Reading an antibody interface with a microcystin-dependent protein

The target is a bacterial microcystin-dependent protein: MEPFIGEIRILGFNWAPVGWALCNGNLMPIMQNQALFSLLGTSFGGDGQSTFALPDLQGRAPRGQGHGSGLGFVSFGEKAGRETHTLLASEMPMHNHASAVEATPDAGNQDTPVEGDHLASGRVNFDDSVRNYFRGTPSSTARLNSGQTSNAGGSQPFSTMNPYLALNFSIALQGIYPSRS

The starting binder is an antibody Fv: VH: QVQLQQSGPGLVKPSQTLSLTCGISGDSVSAKYTSWNWLRQSPSRGLEWLGRTFYYKKWKNDYAVSMKSRITINPDTSRNQFSLQLNSVTPEDTAVYYCARINNDPSDPYRLAFQVWGRGTLVTVSS VL: QSVLTQPPSASGTPGQRVTISCSGSSSNIGDGLVNWYQQVPGKPPKLLIYYNDERASGVSDRFSGSKSGTSASLAISGLQSEDEADYYCEALDDSLEAWVFGGGTKLTVL

Folding the sequences together gives this model.
Amino acid sequence: MEPFIGEIRILGFNWAPVGWALCNGNLMPIMQNQALFSLLGTSFGGDGQSTFALPDLQGRAPRGQGHGSGLGFVSFGEKAGRETHTLLASEMPMHNHASAVEATPDAGNQDTPVEGDHLASGRVNFDDSVRNYFRGTPSSTARLNSGQTSNAGGSQPFSTMNPYLALNFSIALQGIYPSRS
Amino acid sequence: QVQLQQSGPGLVKPSQTLSLTCGISGDSVSAKYTSWNWLRQSPSRGLEWLGRTFYYKKWKNDYAVSMKSRITINPDTSRNQFSLQLNSVTPEDTAVYYCARINNDPSDPYRLAFQVWGRGTLVTVSS
Amino acid sequence: QSVLTQPPSASGTPGQRVTISCSGSSSNIGDGLVNWYQQVPGKPPKLLIYYNDERASGVSDRFSGSKSGTSASLAISGLQSEDEADYYCEALDDSLEAWVFGGGTKLTVL
């Protein structure tokens, strides 16, 4: 069965048969490929006077062009997408982390802090407690100096690729010229 | 809508230089994927393509092999026009000269076809 | 001597069908696409048929084109007096690296 000029086929061998070319983005001379140029133009590249480019399906999946209902518009010859992605801060959902400062009702027994100490009930003299806590609604508040939580996440790129199997995409240079009418 | 306006003298003496100009309205002479062509038509030789000029990274010209030794086509971006010079004319160069546009833009259905023509300029080569 | 060969004249009576042939080679018509132009006296050529068989905008469906091997044909059905004109075929020749034209066919409506 003779193909249409510009027909793309998936082939199970790694070379283009006579009258076909690999869809590898190569520049083609217009003079020797006038019919194909009249169909593709420079949709895939080239100067449009002496040369034009073939589709480049190396590492790409084809997608229908146009404006499907509820989808974005895809122009003929458009290339988009990426093999990997690194998240930006703006791409993360809004979230927070709980933070707490532990304290104990036990009476304080140190006068300088060391790692692992807890805030404790204040003491002055042997028997006097210090009222360091306010219960109720205060008339005003102020912030003490605060630390930051440790960093999380490594900003490593991750693959966006599904499992795939590479085959040969070839385009017909010769065949039946498709009529628009 | 693109229109082409031709100008130049209608009489040229043998061995002199024929010089014609084609003004462009509705498009730029440096337009992407567009070429600006000269053709001529005589009763004895019919329609002949002479050459073209176009812009891709730099200005380029293609000339018919039979004309290469005598022909020059120059763009003029400041006046939005292009010209034809044909050296050392003979009476065989007597013809109606046309400028014509080919638009090879991907959206254009008439790629490789001459859809827009100037009105033509009769140039007579006679002593 | 035109690269593409057309008959110098053709004629028909109103209502008849007329065909105009265009003969070329493997380097032009065989490998490429054929365009047809209509030229009324005193005016530049007007694109009539492009890409072998497609009508340009505004062209009557009485005009049709075809290509086979290294030859092309323009057919005019229902011939009318306004069809009286010169007709040229054209192709891009990859050996000459040039657009080439037929010698033209003068159509007379009798």

The site spans helical target residues between I30 and L40, loop residues between G41 and S50, and the tail from Y177 to S181. Binder residues are marked heavy or light, and unmarked residues belong to the target. Numbering runs sequentially along each chain, without an antibody numbering scheme. All structures and binding effects here are computed, not measured. Each design is compared with the working design, the best so far, which begins as the starting Fv.

Before light G32Y + light Y51T goes on the order sheet, does it hurt binding? Yes, predicted binding suffers badly. Light G32 in CDR-L1 only grazes Q34, while light Y51 in CDR-L2 rests against S38 and Y177. The variant has no reliable modelled pose. Crowding at the former glycine or loss of the aromatic ring could each be responsible.

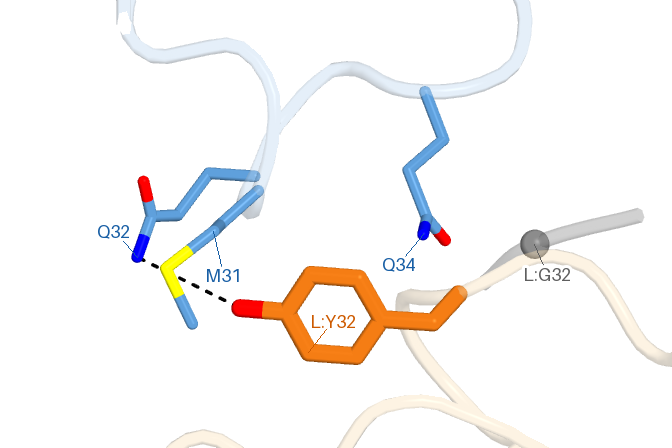
Light G32Y near target M31, Q32 and Q34, with the old side chain gray, the new one orange and target residues blue. Only one of the repeated predictions is pictured each time, with dashes for its possible hydrogen bonds; the description keeps to bonds found in a majority of the models.

Can you say what light D53M does to the interaction? It tightens it in the model, and this becomes the working design. Neither aspartate nor methionine at this CDR-L2 position holds a steady target contact. Elsewhere, light E97 gains packing on M31, but the contacts offer no direct explanation for the improvement.

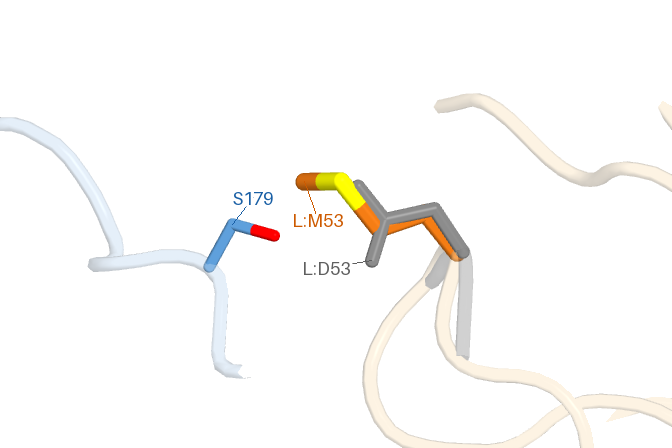
Light D53M with target S179.

What does heavy N104I + light L92Y do to affinity? It lowers predicted affinity sharply. Heavy N104 in CDR-H3 packs against F37 and hydrogen-bonds to Q49 and the G48 backbone. Light L92 in CDR-L3 lies against M31 and Q34. No dependable pose emerges afterward. Isoleucine cannot make side-chain hydrogen bonds, and tyrosine may be too large for the leucine's place.

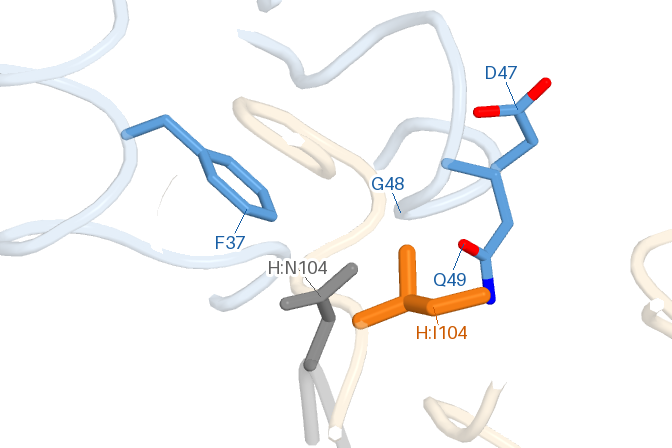
Heavy N104I laid onto the working design's pose, with target F37, D47, G48 and Q49.

Would heavy P109Y + light E97L hurt binding? Yes, the model expects a large loss. Heavy position 109 in CDR-H3 skims R180 before and after, and light position 97 in CDR-L3 keeps its packing on M31. These contacts leave the loss unexplained, though removing proline may relax a useful loop shape.

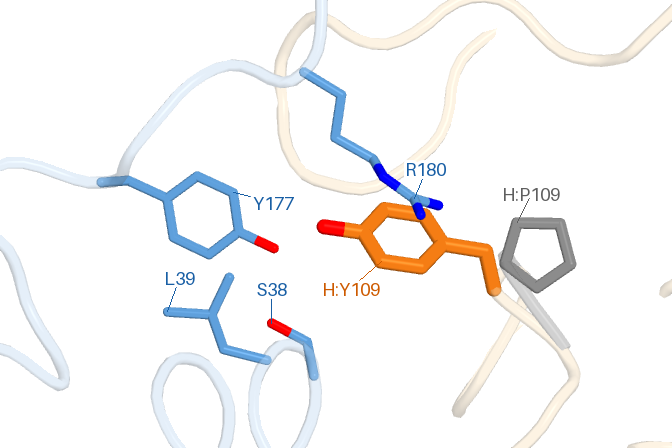
Heavy P109Y with target S38, L39, Y177 and R180.

How does heavy R111N + light E54F change the interaction? It loosens the modelled interaction. Heavy R111 in CDR-H3 packs on F37 and G41 and hydrogen-bonds to the backbone of F37, S38 and L39, whereas the shorter asparagine hardly reaches S38. Light E54 in CDR-L2 hydrogen-bonds to S179, S181 and the R180 backbone, whereas phenylalanine only leans on Y177. Two polar networks go together, so neither can be singled out.

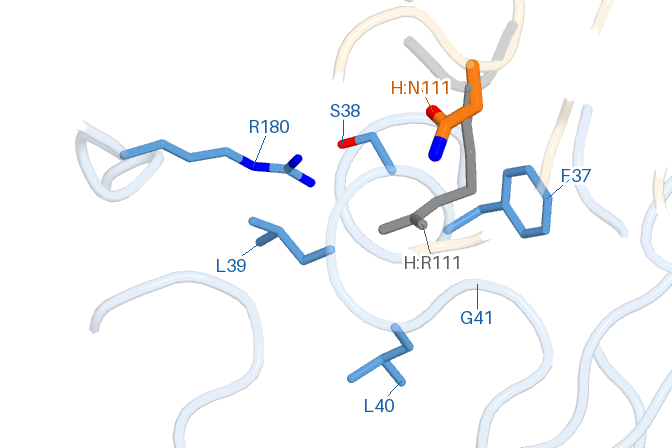
Heavy R111N with target F37 through G41 and R180.

What does light A98L do to affinity? Predicted affinity falls. Both side chains merely brush M31 from CDR-L3, so the extra bulk adds no packing. Light E54 also loses its hydrogen bond to S181, though the contacts do not show why.

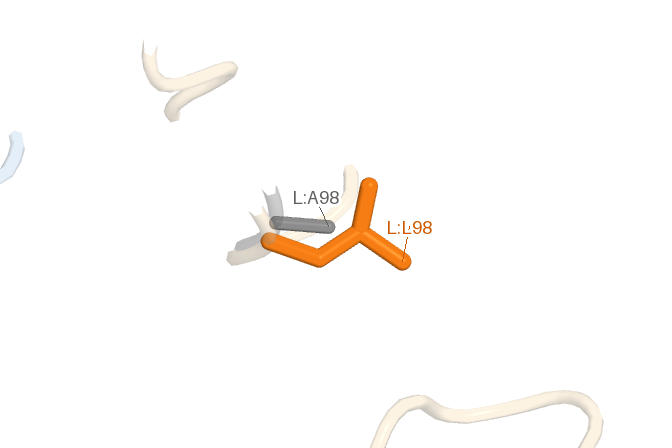
Light A98L, with no target residue close enough to draw.

Before ordering light Y50H + light E54R, should we expect binding to suffer? Yes, severely, according to the prediction. Light Y50, a framework residue, only grazes R180, and histidine makes no steady contact. Arginine at light 54 gives up the glutamate's hydrogen bonds to the tail and puts a positive charge beside R180. Repulsion is a plausible cause, although the pair does not isolate it.

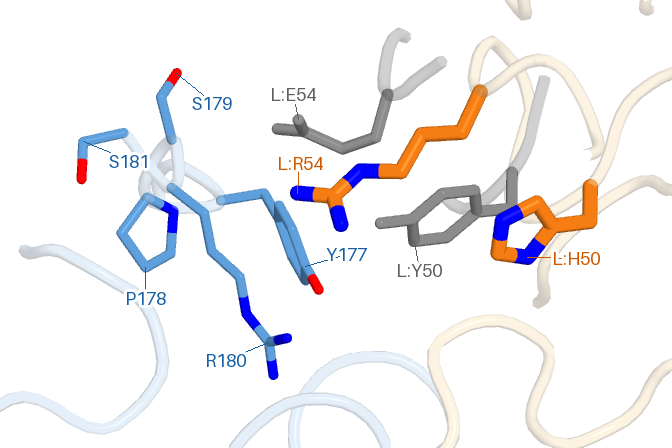
Light Y50H + light E54R with target Y177 through S181.

Can you say what heavy R52Q does to the interaction? It loosens it greatly in the model. Heavy R52 in CDR-H2 packs on Q49 and hydrogen-bonds to both its side chain and its backbone. Glutamine scarcely touches Q49. This lone substitution suggests that polarity is not enough, and that arginine's reach and multiple donors matter.

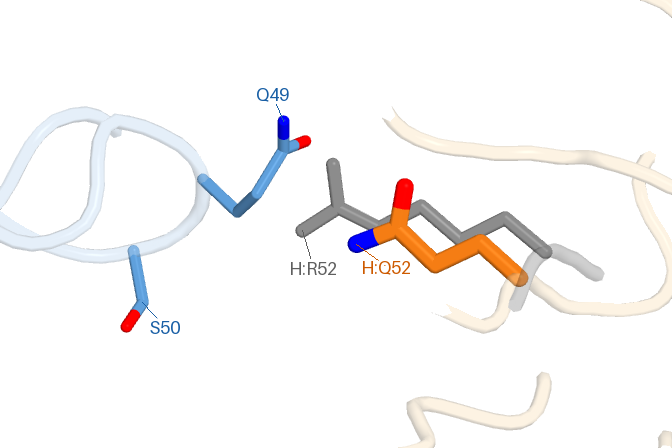
Heavy R52Q with target Q49 and S50.

What does heavy Y56H do to affinity? Nothing meaningful; predicted affinity holds steady, and the working design keeps its tyrosine. That CDR-H2 residue packs on G46 and D47, and histidine retains the D47 contact. A smaller ring apparently suffices.

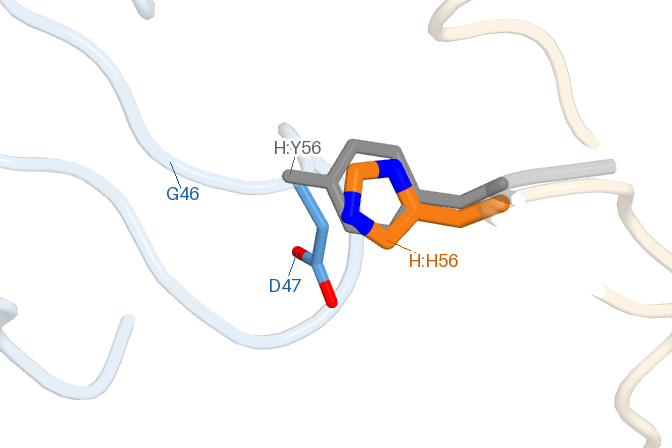
Heavy Y56H with target G46 and D47.

Would heavy R111K + light D94S hurt binding? No, it is predicted to help, and both substitutions join light D53M in the working design. Lysine packs on F37, S38 and G41 and remains near the like charge of R180. It keeps only the S38 backbone hydrogen bond, so arginine's fuller network seems dispensable. Serine in CDR-L3 packs on M31 as aspartate did, and heavy Y33 gains a hydrogen bond to T42. Either substitution could supply the benefit.

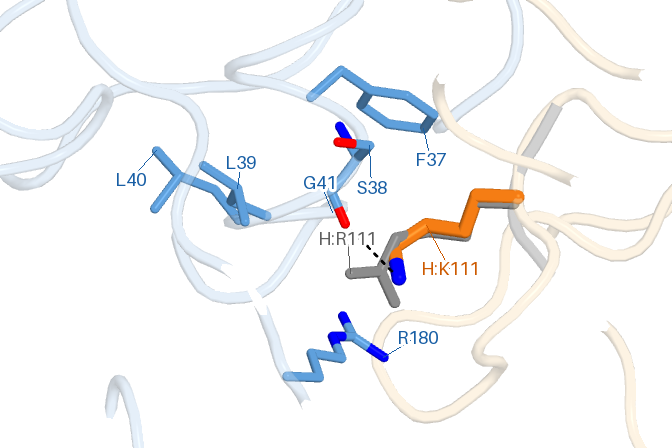
Heavy R111K with target F37 through G41 and R180.

How does heavy K111Y + light E97G change the interaction? The computed interaction becomes much weaker. Tyrosine preserves lysine's packing but loses the S38 backbone hydrogen bond, while glycine gives up most of the contact with M31. Either loss may matter, and a new salt bridge from heavy K60 to D47 does not compensate.

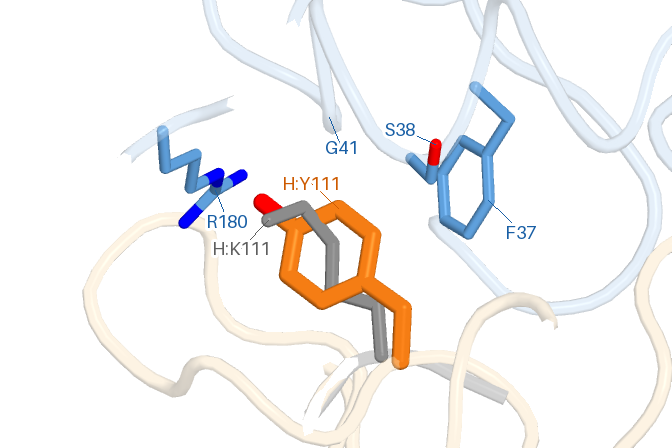
Heavy K111Y with target F37, S38, G41 and R180.

What does heavy Y33F do to affinity? Predicted affinity is essentially unchanged, and the substitution is not carried forward. This CDR-H1 residue loses its hydrogen bond to T42 but still packs on T42 and D47, and its backbone still bonds to Q49. The hydroxyl appears to contribute little.

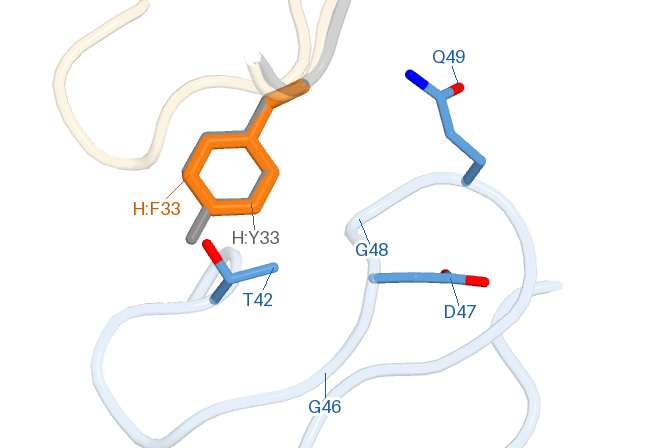
Heavy Y33F with target T42 and G46 through Q49.

Before heavy Y56E + heavy L112P is ordered, does it hurt binding? Yes, predicted binding drops steeply. Heavy Y56 rests on D47, and heavy L112 in CDR-H3 nestles against I30, Q34 and F37. The model cannot place the variant with confidence. Glutamate may repel D47, while proline may both distort the loop and strip away hydrophobic packing.

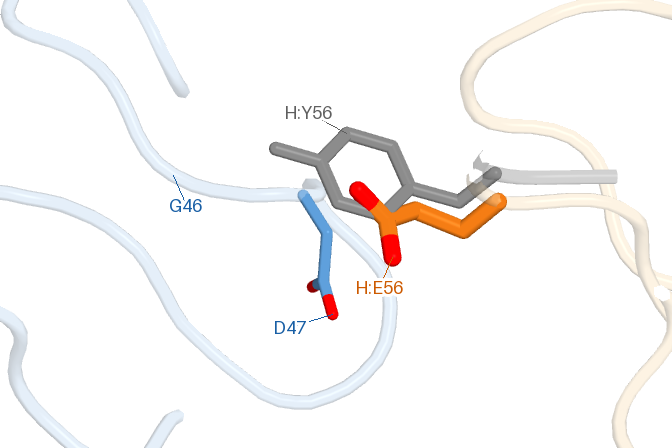
Heavy Y56E with target G46 and D47.

Can you say what heavy P109D does to the interaction? It loosens it in the model. Aspartate, like proline, only skims R180 and forms no salt bridge with it. Contacts shift elsewhere, with heavy Y33 losing its T42 hydrogen bond and D47 packing. Together with the earlier tyrosine variant, this suggests that proline helps by shaping CDR-H3.

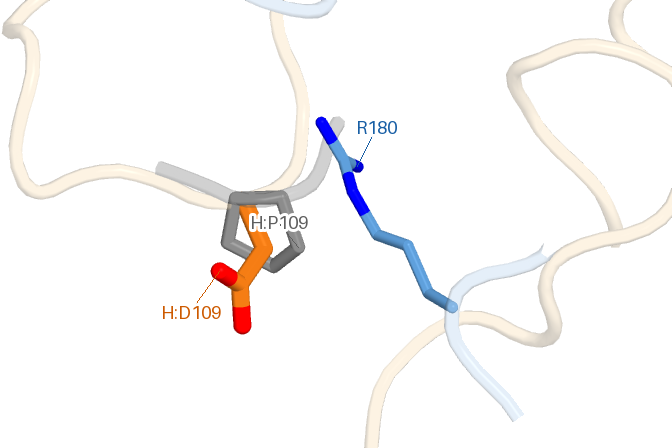
Heavy P109D with target R180.

What does heavy Y33G + light L33I do to affinity? It lowers predicted affinity a great deal. Glycine keeps the backbone hydrogen bond to Q49 but loses all side-chain contact with T42 and D47. In CDR-L1, isoleucine retains leucine's contact with A35 but not with Y177. Since phenylalanine is tolerated at heavy 33, the missing ring is a likely contributor, though light L33I may share responsibility.

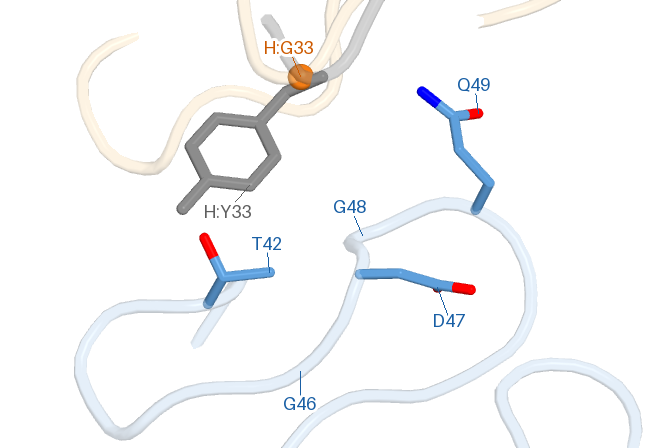
Heavy Y33G with target T42 and G46 through Q49.

The best design overall carries light D53M + heavy R111K + light D94S. It has a confidently modelled interface and is predicted to bind far better than the start: VH: QVQLQQSGPGLVKPSQTLSLTCGISGDSVSAKYTSWNWLRQSPSRGLEWLGRTFYYKKWKNDYAVSMKSRITINPDTSRNQFSLQLNSVTPEDTAVYYCARINNDPSDPYKLAFQVWGRGTLVTVSS VL: QSVLTQPPSASGTPGQRVTISCSGSSSNIGDGLVNWYQQVPGKPPKLLIYYNMERASGVSDRFSGSKSGTSASLAISGLQSEDEADYYCEALDSSLEAWVFGGGTKLTVL

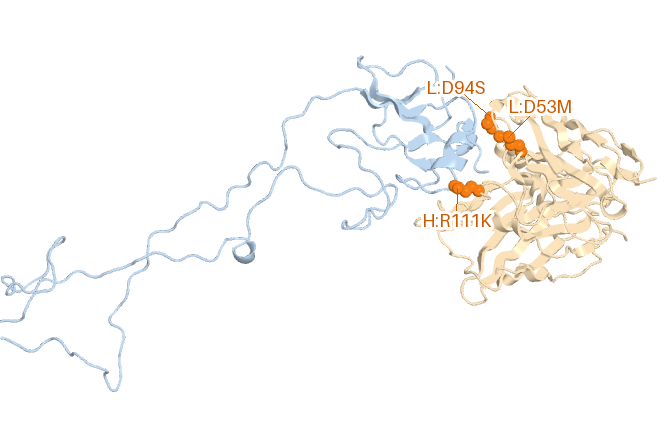
The whole final complex, with the target pale blue, the binder pale orange and side chains that differ from the start as orange spheres.

At the target's central loop, the predictions favor hydrogen bonding around Q49, most clearly from arginine at heavy 52, alongside heavy N104 and the backbones of heavy Y33 and heavy T34. They favor rings against T42 and D47, with tyrosine or phenylalanine at heavy 33 and tyrosine or histidine at heavy 56.

Along the helical patch, the favored designs offer leucines at heavy 112, light 92 and light 33, tyrosine at light 51, and a long, flexible donor such as lysine at heavy 111 to reach the S38 backbone. At the tail, they keep the acceptor light E54. Support for these choices comes from paired substitutions and is less certain.

The predictions argue against shortening heavy R52, replacing heavy P109 or enlarging light A98. More tentatively, they discourage a positive charge at light 54 beside R180 and a negative charge at heavy 56 beside D47.